Designing a minibinder against a HIT family protein

The binder covers a surface of this HIT family protein made of loops and short stretches of helix, where hydrophobic side chains lie among charged and polar ones.

Target sequence: MTVFSKIIKGEIPGYKIAEDDHFYAFLDVFPLVPGHTLVIPKYEVDKFLDMKDDYLSKVLLFAKPIAQAIERAFPCNRVGLSVVGLEVPHAHLHLVPLNTMNDINFTRGKMNRTPDELKADQEKILKELNKH

Starting binder: DESFFEFLVEEAKEFAEENGVSDEEFEELIEELEKNEGNKKSVLDIIMKFVEKNGGNDDKLSIFYEIFYYLADSGDEELLVYFQDQVQKIFSQ

The predicted pose of the binder on its target:
């Protein structure tokens, strides 16, 4: 069972952003930049493209309003989307606030973010998600 | 009710199996951890060095996520900050 599955099941707490029947979204605790969010399927599949077609066809529709909320919550030019998948063997989509190309450079150092800072980031995104 | 030491030993075992670490090298790790069981920072340092030596660049993140969430849930803020600083040293290449 992956660490992401433990978060979905509530066995460990995560910084939840959104959830539906298929997907779960939460903050990356080793973010590249503030607001870096992960979108995952609610079942274990290692490679993103091995995700069931029904899930694969829906993931971007789930991610879109979350990415838009992130864009409003953090000073950025846009939100970048990336699939890598070498980090944890559970398919995940990265939503990353971008201002420079280096903001989505997975080979550079991650930032430190305390639980209090992650909570504040979470609250910013949730506030934007609840607007219309 | 799992102690931090027991948690780290179990995570190290899973990491060792995933990365093909020999039984001999794993036994050496366990001996070193046991000598330091009463010192959480020392136990973390031993695990981090073992992970750095035996993992690929990206294979390390699963165990780091597990440790982060454990420490965040436990409320040991000083140890969590210490852990994050050690992770930064690994990611700062």
């Amino acid at each position: 069972m992956t660490v992401f599955s433990k978060i979905i099941k509530g066995e460990i707490p995560g910084y939840k952003i959104a959830e539906d029947d298929h997907f779960y979204a939460f903050l990356d605790v080793f973010p590249l930049v503030p607001g870096h969010t992960l979108v995952i399927p609610k079942y274990e599949v290692d490679k993103f493209l091995d995700m069931k077609d029904d899930y694969l066809s829906k993931v971007l529709l789930f991610a879109k309003p979350i990415a838009q909320a992130i864009e409003r919550a953090f000073p950025c030019n846009r939100v970048g989307l990336s699939v890598v998948g070498l980090e944890v063997p559970h398919a995940h989509l990265h939503l990353v606030p971008l201002n420079t190309m280096n903001d989505i450079n997975f080979t550079r150092g991650k930032m430190n973010r305390t639980p209090d800072e992650l909570k504040a980031d979470q609250e910013k995104i949730l506030k934007e998600l609840n607007k219309h | 009710d799992e102690s931090f030491f027991e948690f780290l030993v179990e995570e190290a075992k899973e990491f060792a199996e995933e990365n093909g670490v020999s039984d001999e090298e794993f036994e050496e790790l366990i001996e070193e951890l046991e000598k330091n069981e009463g010192n959480k920072k020392s136990v973390l340092d031993i695990i981090m060095k073992f992970v750095e030596k035996n993992g690929g660049n990206d294979d390390k993140l699963s165990i780091f996520y597990e440790i982060f969430y454990y420490l965040a849930d436990s409320g040991d803020e000083e140890l969590l900050v210490y852990f994050q600083d050690q992770v930064q040293k690994i990611f700062s290449q």

All structures and binding outcomes here are computed, and none has been measured.

Binder helix 4, including positions 61 to 73, lies across target Val3, Ile12, Val29 and Phe30. Helix 5, including positions 77 to 92, follows the target from Lys110 to Pro115. Residues belong to the binder unless marked as the target's. Each round mutates the current lead, initially the starting binder, and only improvements carry forward.

1. Q: True or false: tyrosine 69 to lysine with phenylalanine 83 to isoleucine costs predicted binding.

A: True, a great deal is lost. Tyr69 covers target Val3, Ile7, Ile12, Pro13 and Val29, while Phe83 meets target Phe30. No reliable pose emerges, perhaps because lysine's charge suits that hydrophobic patch poorly.

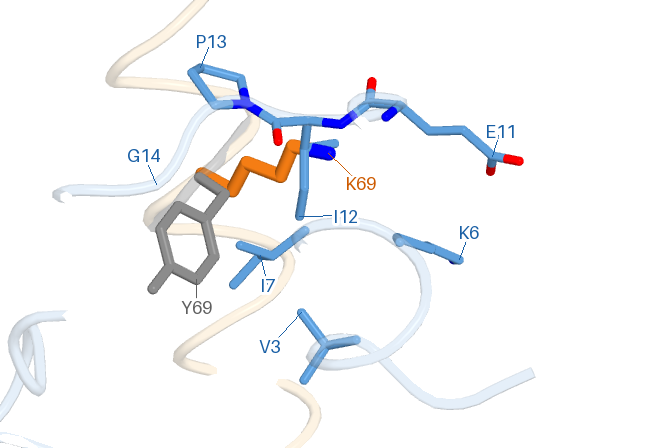
Tyrosine 69 (gray) to lysine (orange), overlaid on the earlier pose near target Ile7, Ile12 and Pro13 (blue). The close-ups each come from a single predicted structure, whose polar contacts are dashed; the text goes by what most predictions agree on, which may be fewer bonds.

2. Q: How should alanine 72 to proline with phenylalanine 91 to leucine rank against the current lead?

A: Below it in predicted binding. Pro72 gains packing against target Pro115, but Leu91 loses target Lys110. Proline may also strain helix 4.

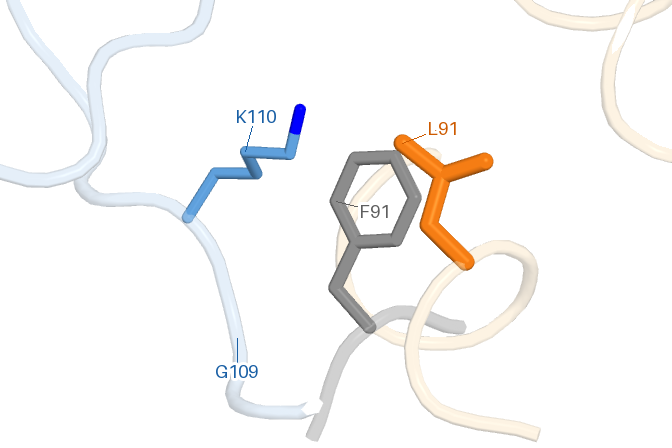
Phenylalanine 91 to leucine, near target Gly109 and Lys110.

3. Q: Sort aspartate 59 to asparagine with tyrosine 65 to phenylalanine: stronger, weaker or unchanged predicted binding?

A: About unchanged. Loop residue 59 still only grazes the target. Phe65 lacks the hydroxyl that bonds to target Asp28 and loses target Val88, but keeps target Val3, Phe4, Val29 and Phe30, which apparently suffices here.

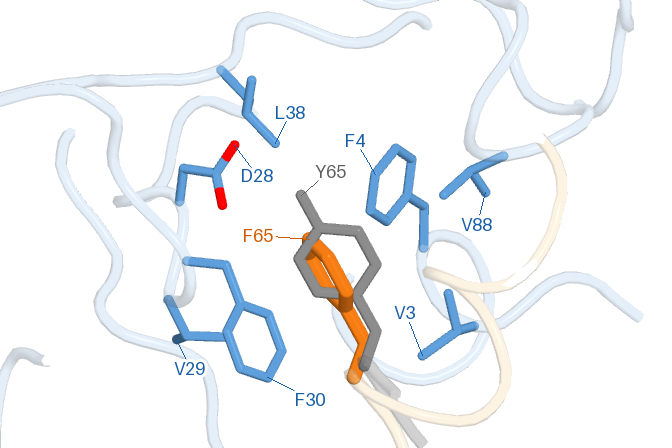
Tyrosine 65 to phenylalanine, near target Asp28 and Phe30.

4. Q: How is binding affected by tyrosine 65 to phenylalanine, aspartate 85 to threonine, glutamine 88 to tyrosine and serine 92 to alanine?

A: Very negatively, by prediction, with no dependable pose. Since round 3 tolerates Phe65, suspicion falls on helix 5, where Asp85 hydrogen-bonds to target Asn112 and Gln88 to the backbone of target Lys110.

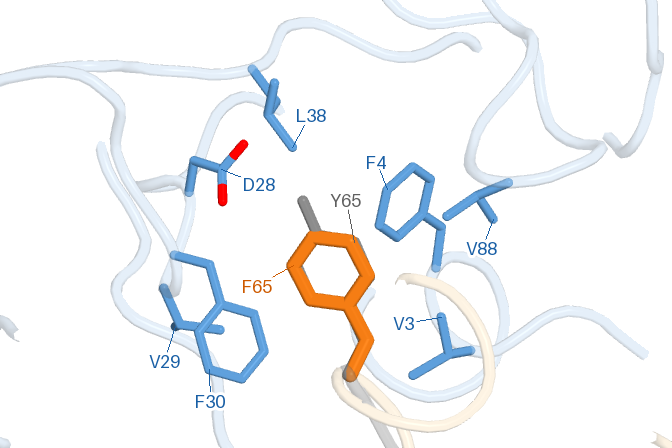
Tyrosine 65 to phenylalanine, near target Val3, Phe4 and Asp28.

5. Q: Could tyrosine 65 to lysine with glutamine 84 to asparagine give a tighter hold?

A: No, the predicted hold is far looser, and the pose is uncertain. Lysine puts charge where a ring fills a hydrophobic pocket, and the shorter asparagine may miss Gln84's hydrogen bond to the backbone of target Arg113.

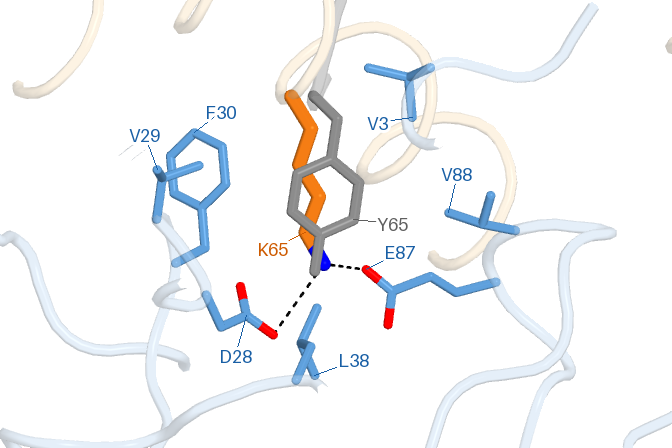
Tyrosine 65 to lysine, near target Val29, Phe30 and Val88.

6. Q: True or false: leucine 61 to asparagine with phenylalanine 68 to lysine costs predicted binding.

A: True, and heavily. Leu61 rests against target Glu87, and Phe68 against target Val29, Phe30 and Leu118. Polar replacements probably undo this packing, though the variant cannot be placed reliably.

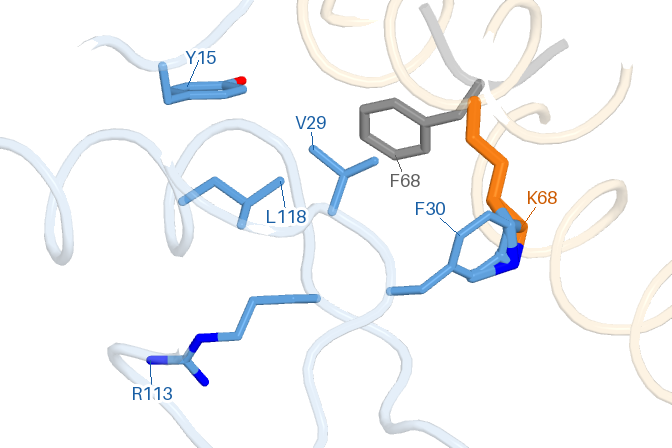
Phenylalanine 68 to lysine, near target Val29, Phe30 and Leu118.

7. Q: How should a variant with tyrosine 65 to phenylalanine, glutamate 66 to arginine, phenylalanine 68 to leucine and leucine 80 to threonine rank?

A: Far below the current lead in predicted binding, with no trustworthy pose. Arginine replaces the salt-bridge partner of target Lys6 with a like charge. Leu68 and Thr80 may also thin the packing against target Val29 and Pro115, respectively.

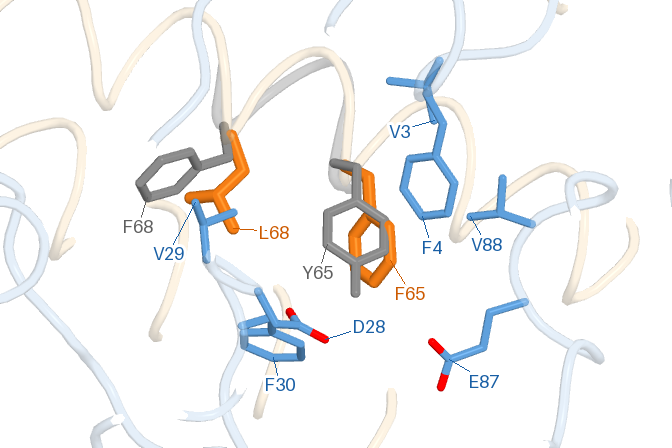
Tyrosine 65 to phenylalanine and phenylalanine 68 to leucine, near target Val29 and Phe30.

8. Q: Sort phenylalanine 64 to leucine with glutamate 66 to aspartate: stronger, weaker or unchanged?

A: A weaker predicted binder. Leu64 still meets target Phe30, but Asp66 loses both the packing against target Val3 and the salt bridge to target Lys6. Aspartate keeps the charge yet seems too short.

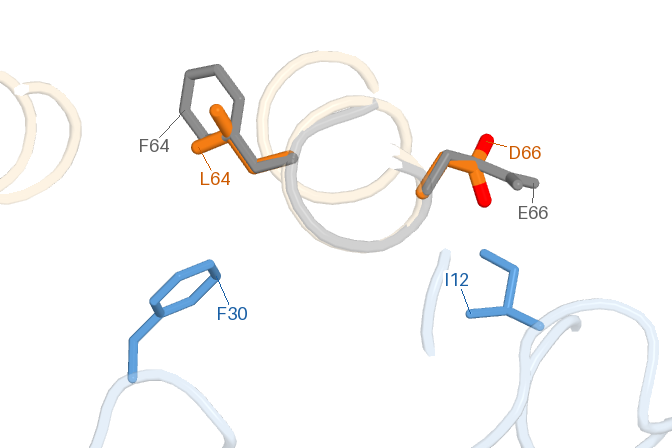
Glutamate 66 to aspartate and phenylalanine 64 to leucine, with the old binder overlaid on the new pose, near target Ile12 and Phe30.

9. Q: How is binding affected by leucine 61 to tyrosine with glutamate 66 to aspartate?

A: Negatively, as modelled. Tyr61 adds packing against target Phe30 and Val88 and a hydrogen bond to target Lys110. Asp66 again loses the salt bridge, which may outweigh those gains.

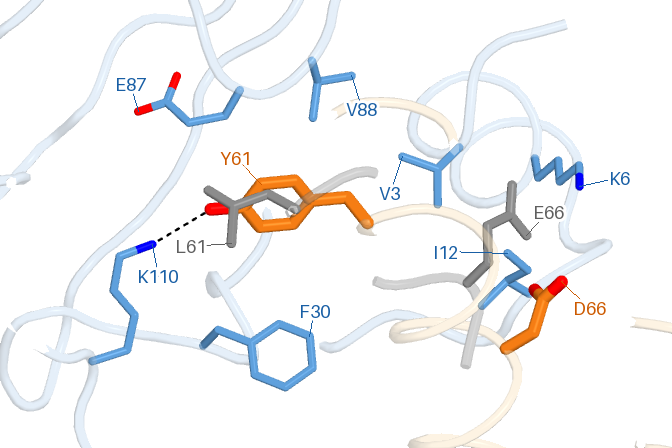
Leucine 61 to tyrosine and glutamate 66 to aspartate, near target Lys6, Phe30 and Lys110.

10. Q: Could serine 62 to tyrosine, phenylalanine 64 to valine, tyrosine 69 to valine and serine 92 to threonine tighten the hold?

A: No, the computed hold is much looser. Val69 keeps only target Pro13, while Tyr62 trades a backbone bond with target Glu87 for target Val3, Lys6 and Ile12. The binder shifts, possibly because bulk is redistributed along helix 4, and Tyr65 loses its bond to target Asp28.

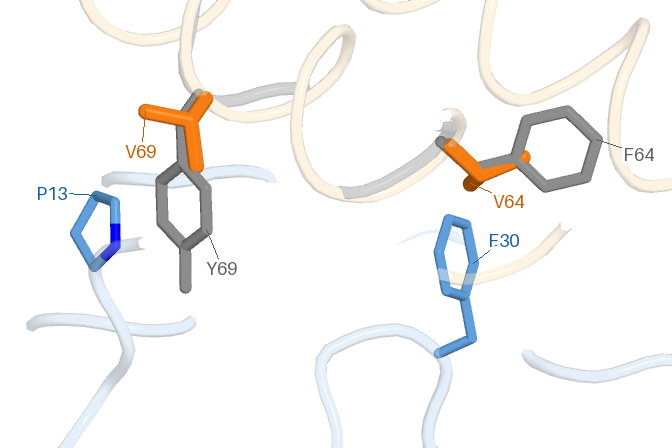
Tyrosine 69 and phenylalanine 64 to valine, with the old binder overlaid on the new pose, near target Pro13 and Phe30.

11. Q: True or false: alanine 72 to valine with serine 92 to asparagine costs predicted binding.

A: False; it gains, and becomes the current lead. Val72 brushes target Tyr15 as well as Pro115, and Asn92 grazes target Arg108 instead of Gly109. Slightly larger side chains may fit the rim better, but such light contacts explain little.

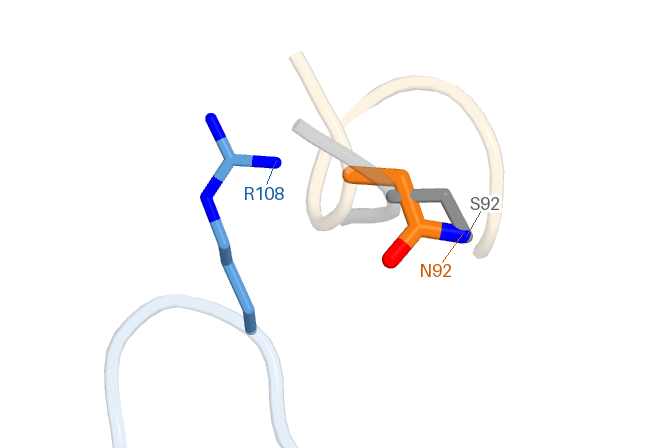
Serine 92 to asparagine, near target Arg108.

12. Q: How should leucine 61 to glutamine with tyrosine 65 to methionine rank?

A: About level in predicted binding, so the current lead stays. Met65 loses target Asp28 and Val29 but keeps target Val3, Phe4, Phe30 and Val88. A new hydrogen bond from Gln61 to target Lys110 may compensate.

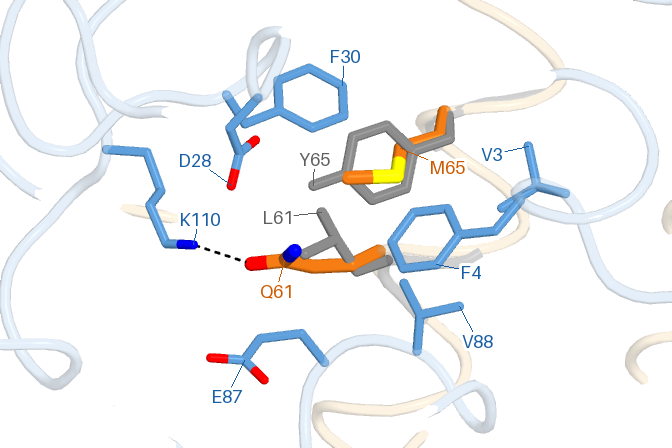
Tyrosine 65 to methionine and leucine 61 to glutamine, near target Phe4, Phe30 and Lys110.

13. Q: Sort the combination of tyrosine 65 to proline, phenylalanine 68 to leucine, tyrosine 69 to phenylalanine and glutamine 88 to methionine: stronger, weaker or unchanged?

A: A far weaker predicted binder, with no credible pose. Proline removes the ring beside target Phe4 and probably distorts helix 4, while methionine cannot supply Gln88's hydrogen bond. The individual effects cannot be separated.

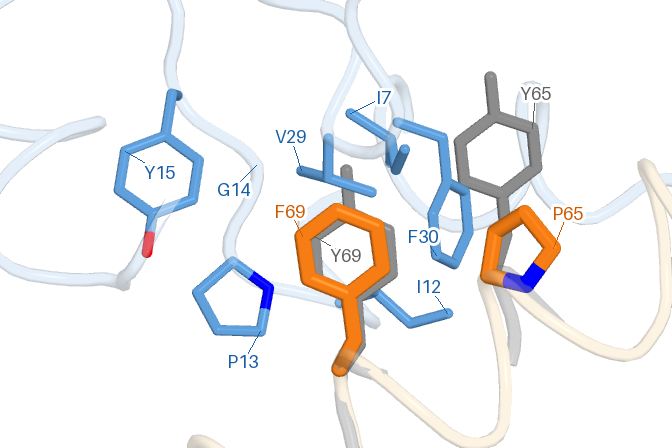
Tyrosine 69 to phenylalanine and tyrosine 65 to proline, overlaid on the earlier pose near target Ile12, Val29 and Phe30.

14. Q: How is binding affected by glutamate 11 to leucine, phenylalanine 64 to serine, glutamate 66 to aspartate and glutamine 88 to methionine?

A: The predicted effect is strongly negative. Asp66 loses the salt bridge to target Lys6, and position 11 in helix 1 stops grazing that lysine. Ser64 offers target Phe30 less surface. Met88 packs widely but gives up the backbone bond to target Lys110.

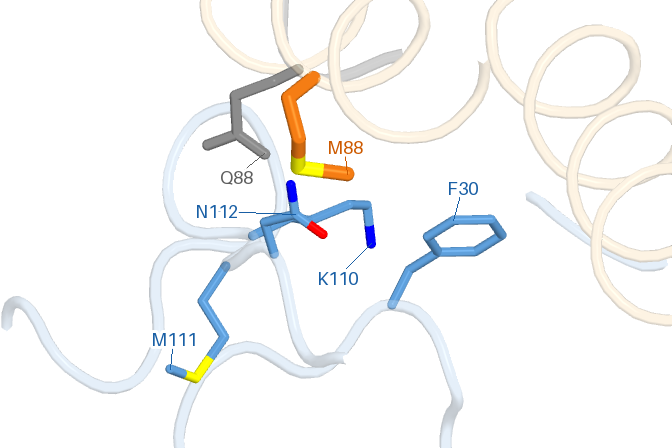
Glutamine 88 to methionine, near target Phe30, Lys110, Met111 and Asn112.

15. Q: Could glutamate 18 to arginine, glycine 38 to asparagine, valine 43 to leucine and phenylalanine 91 to leucine tighten the hold?

A: Yes, the predicted hold is tighter, making this the current lead. The first three, in helix 1, a loop and helix 3, make no lasting target contact. Leu91 keeps target Lys110 and adds target Phe30, Leu61 gains a backbone bond to target Glu87, and Glu14 pairs with target Lys6. Leu91 and that pairing also occur in round 2, so neither guarantees a gain.

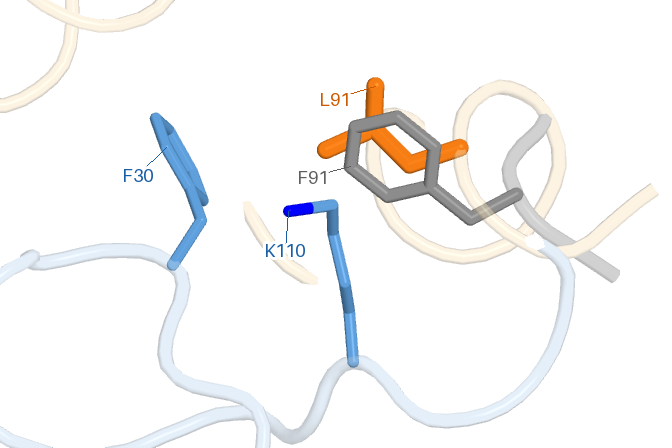
Phenylalanine 91 to leucine, near target Phe30 and Lys110.

16. Q: True or false: phenylalanine 68 to methionine with leucine 80 to phenylalanine costs predicted binding.

A: True, by a wide margin. Position 68 leaves target Val29 and Leu118 for target Phe30, while Phe80 reaches target Leu118. The binder shifts and Phe64 loses target Phe30, suggesting that a ring at 80 cannot replace one at 68.

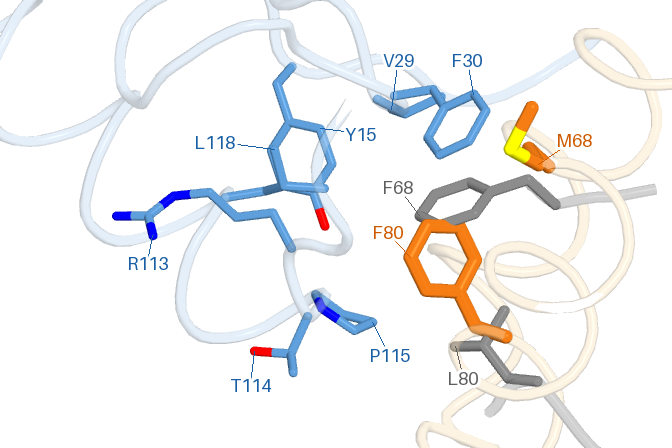
Phenylalanine 68 to methionine and leucine 80 to phenylalanine, near target Val29, Phe30, Pro115 and Leu118.

17. Q: How should tyrosine 69 to asparagine with glutamine 88 to tyrosine rank?

A: Far below the current lead in predicted binding. Small, polar Asn69 retains only target Pro13 from a broad hydrophobic patch. Tyr88 touches target Lys110 without the backbone bond. Either loss could matter.

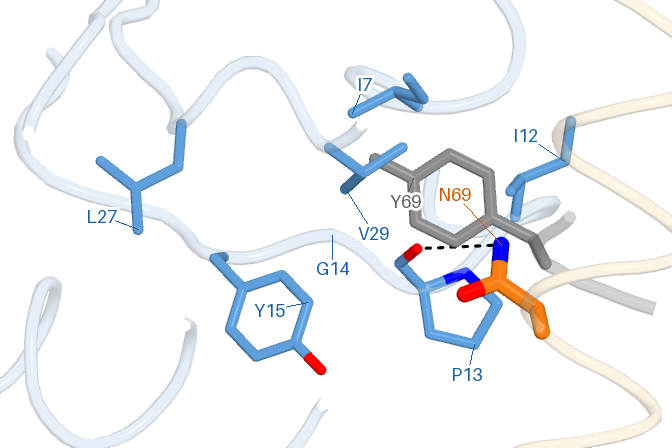
Tyrosine 69 to asparagine, near target Ile7, Ile12, Pro13 and Val29.

18. Q: Sort isoleucine 30 to valine with lysine 60 to arginine: stronger, weaker or unchanged?

A: A stronger predicted binder, and now the current lead. Val30 in helix 2 stays off the interface. Where Lys60 only grazes target Glu87, Arg60 bonds to it backbone to backbone, and Asp59 does likewise with target Leu86. This suggests better loop placement rather than a new charge pair.

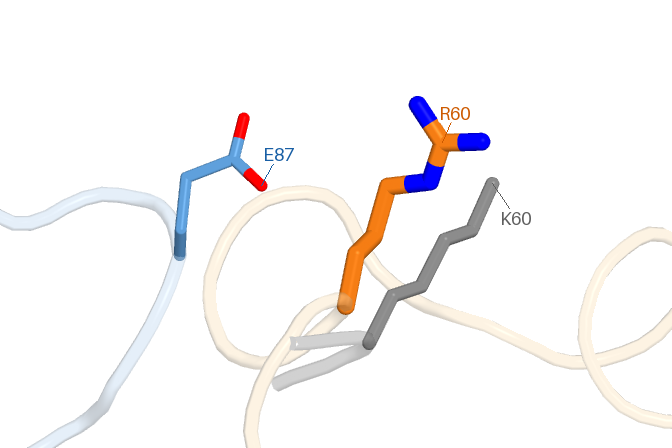
Lysine 60 to arginine, near target Glu87.

19. Q: How is binding affected by tyrosine 65 to phenylalanine with phenylalanine 83 to tyrosine?

A: Negatively, by prediction. Phe65 loses the bond to target Asp28, Tyr83 only skims target Phe30, and Asp59 loses its backbone bond. Round 3 points toward Tyr83 as the cause, though it tests Phe65 in an earlier lead.

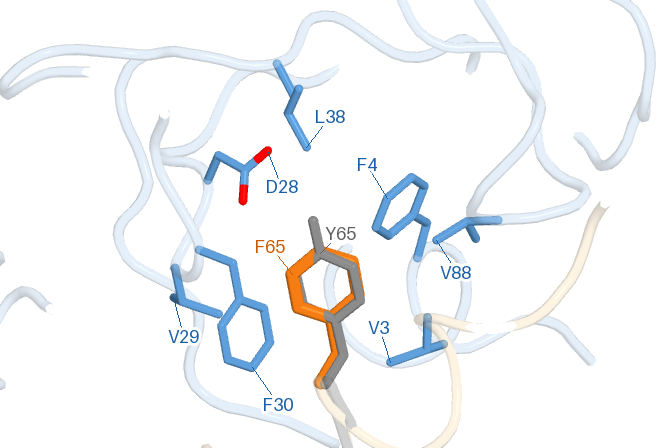
Tyrosine 65 to phenylalanine, near target Asp28, Val29 and Phe30.

The best design comes from round 18 and combines the mutations of rounds 11, 15 and 18. Its predicted binding is far better than the starting binder's, and its interface is modelled with confidence.

Final binder: DESFFEFLVEEAKEFAERNGVSDEEFEELVEELEKNENNKKSLLDIIMKFVEKNGGNDDRLSIFYEIFYYLVDSGDEELLVYFQDQVQKILNQ

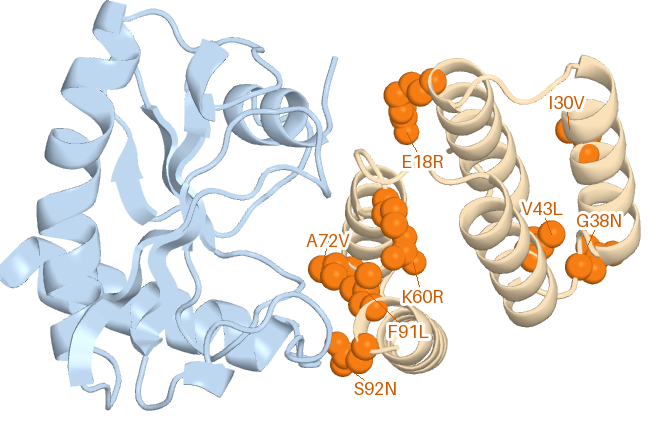
The final complex, with the target pale blue, the binder pale orange and mutated side chains as orange spheres.

The predictions favor a large hydrophobic face on helix 4: Phe64 against target Phe30, Phe68 against target Val29 and Leu118, and Tyr69 over target Ile7 and Ile12. Position 65 suits tyrosine, which also bonds to target Asp28, though phenylalanine and methionine are tolerated in some combinations. Position 66 appears to need glutamate's reach toward target Lys6.

Around that face, they favor backbone bonds from residues 59 to 61 to target Leu86 and Glu87. On helix 5, they favor hydrophobic residues at 80, 83, 87 and 91, with Gln84, Asp85, Gln88 and Asn92 hydrogen-bonding along the target loop from Lys110 to Arg113.

They disfavor lysine or small side chains in place of the central rings, proline in helix 4, aspartate or arginine at 66, and loss of glutamine at 88. Every round changes several residues, so each of these preferences is an inference.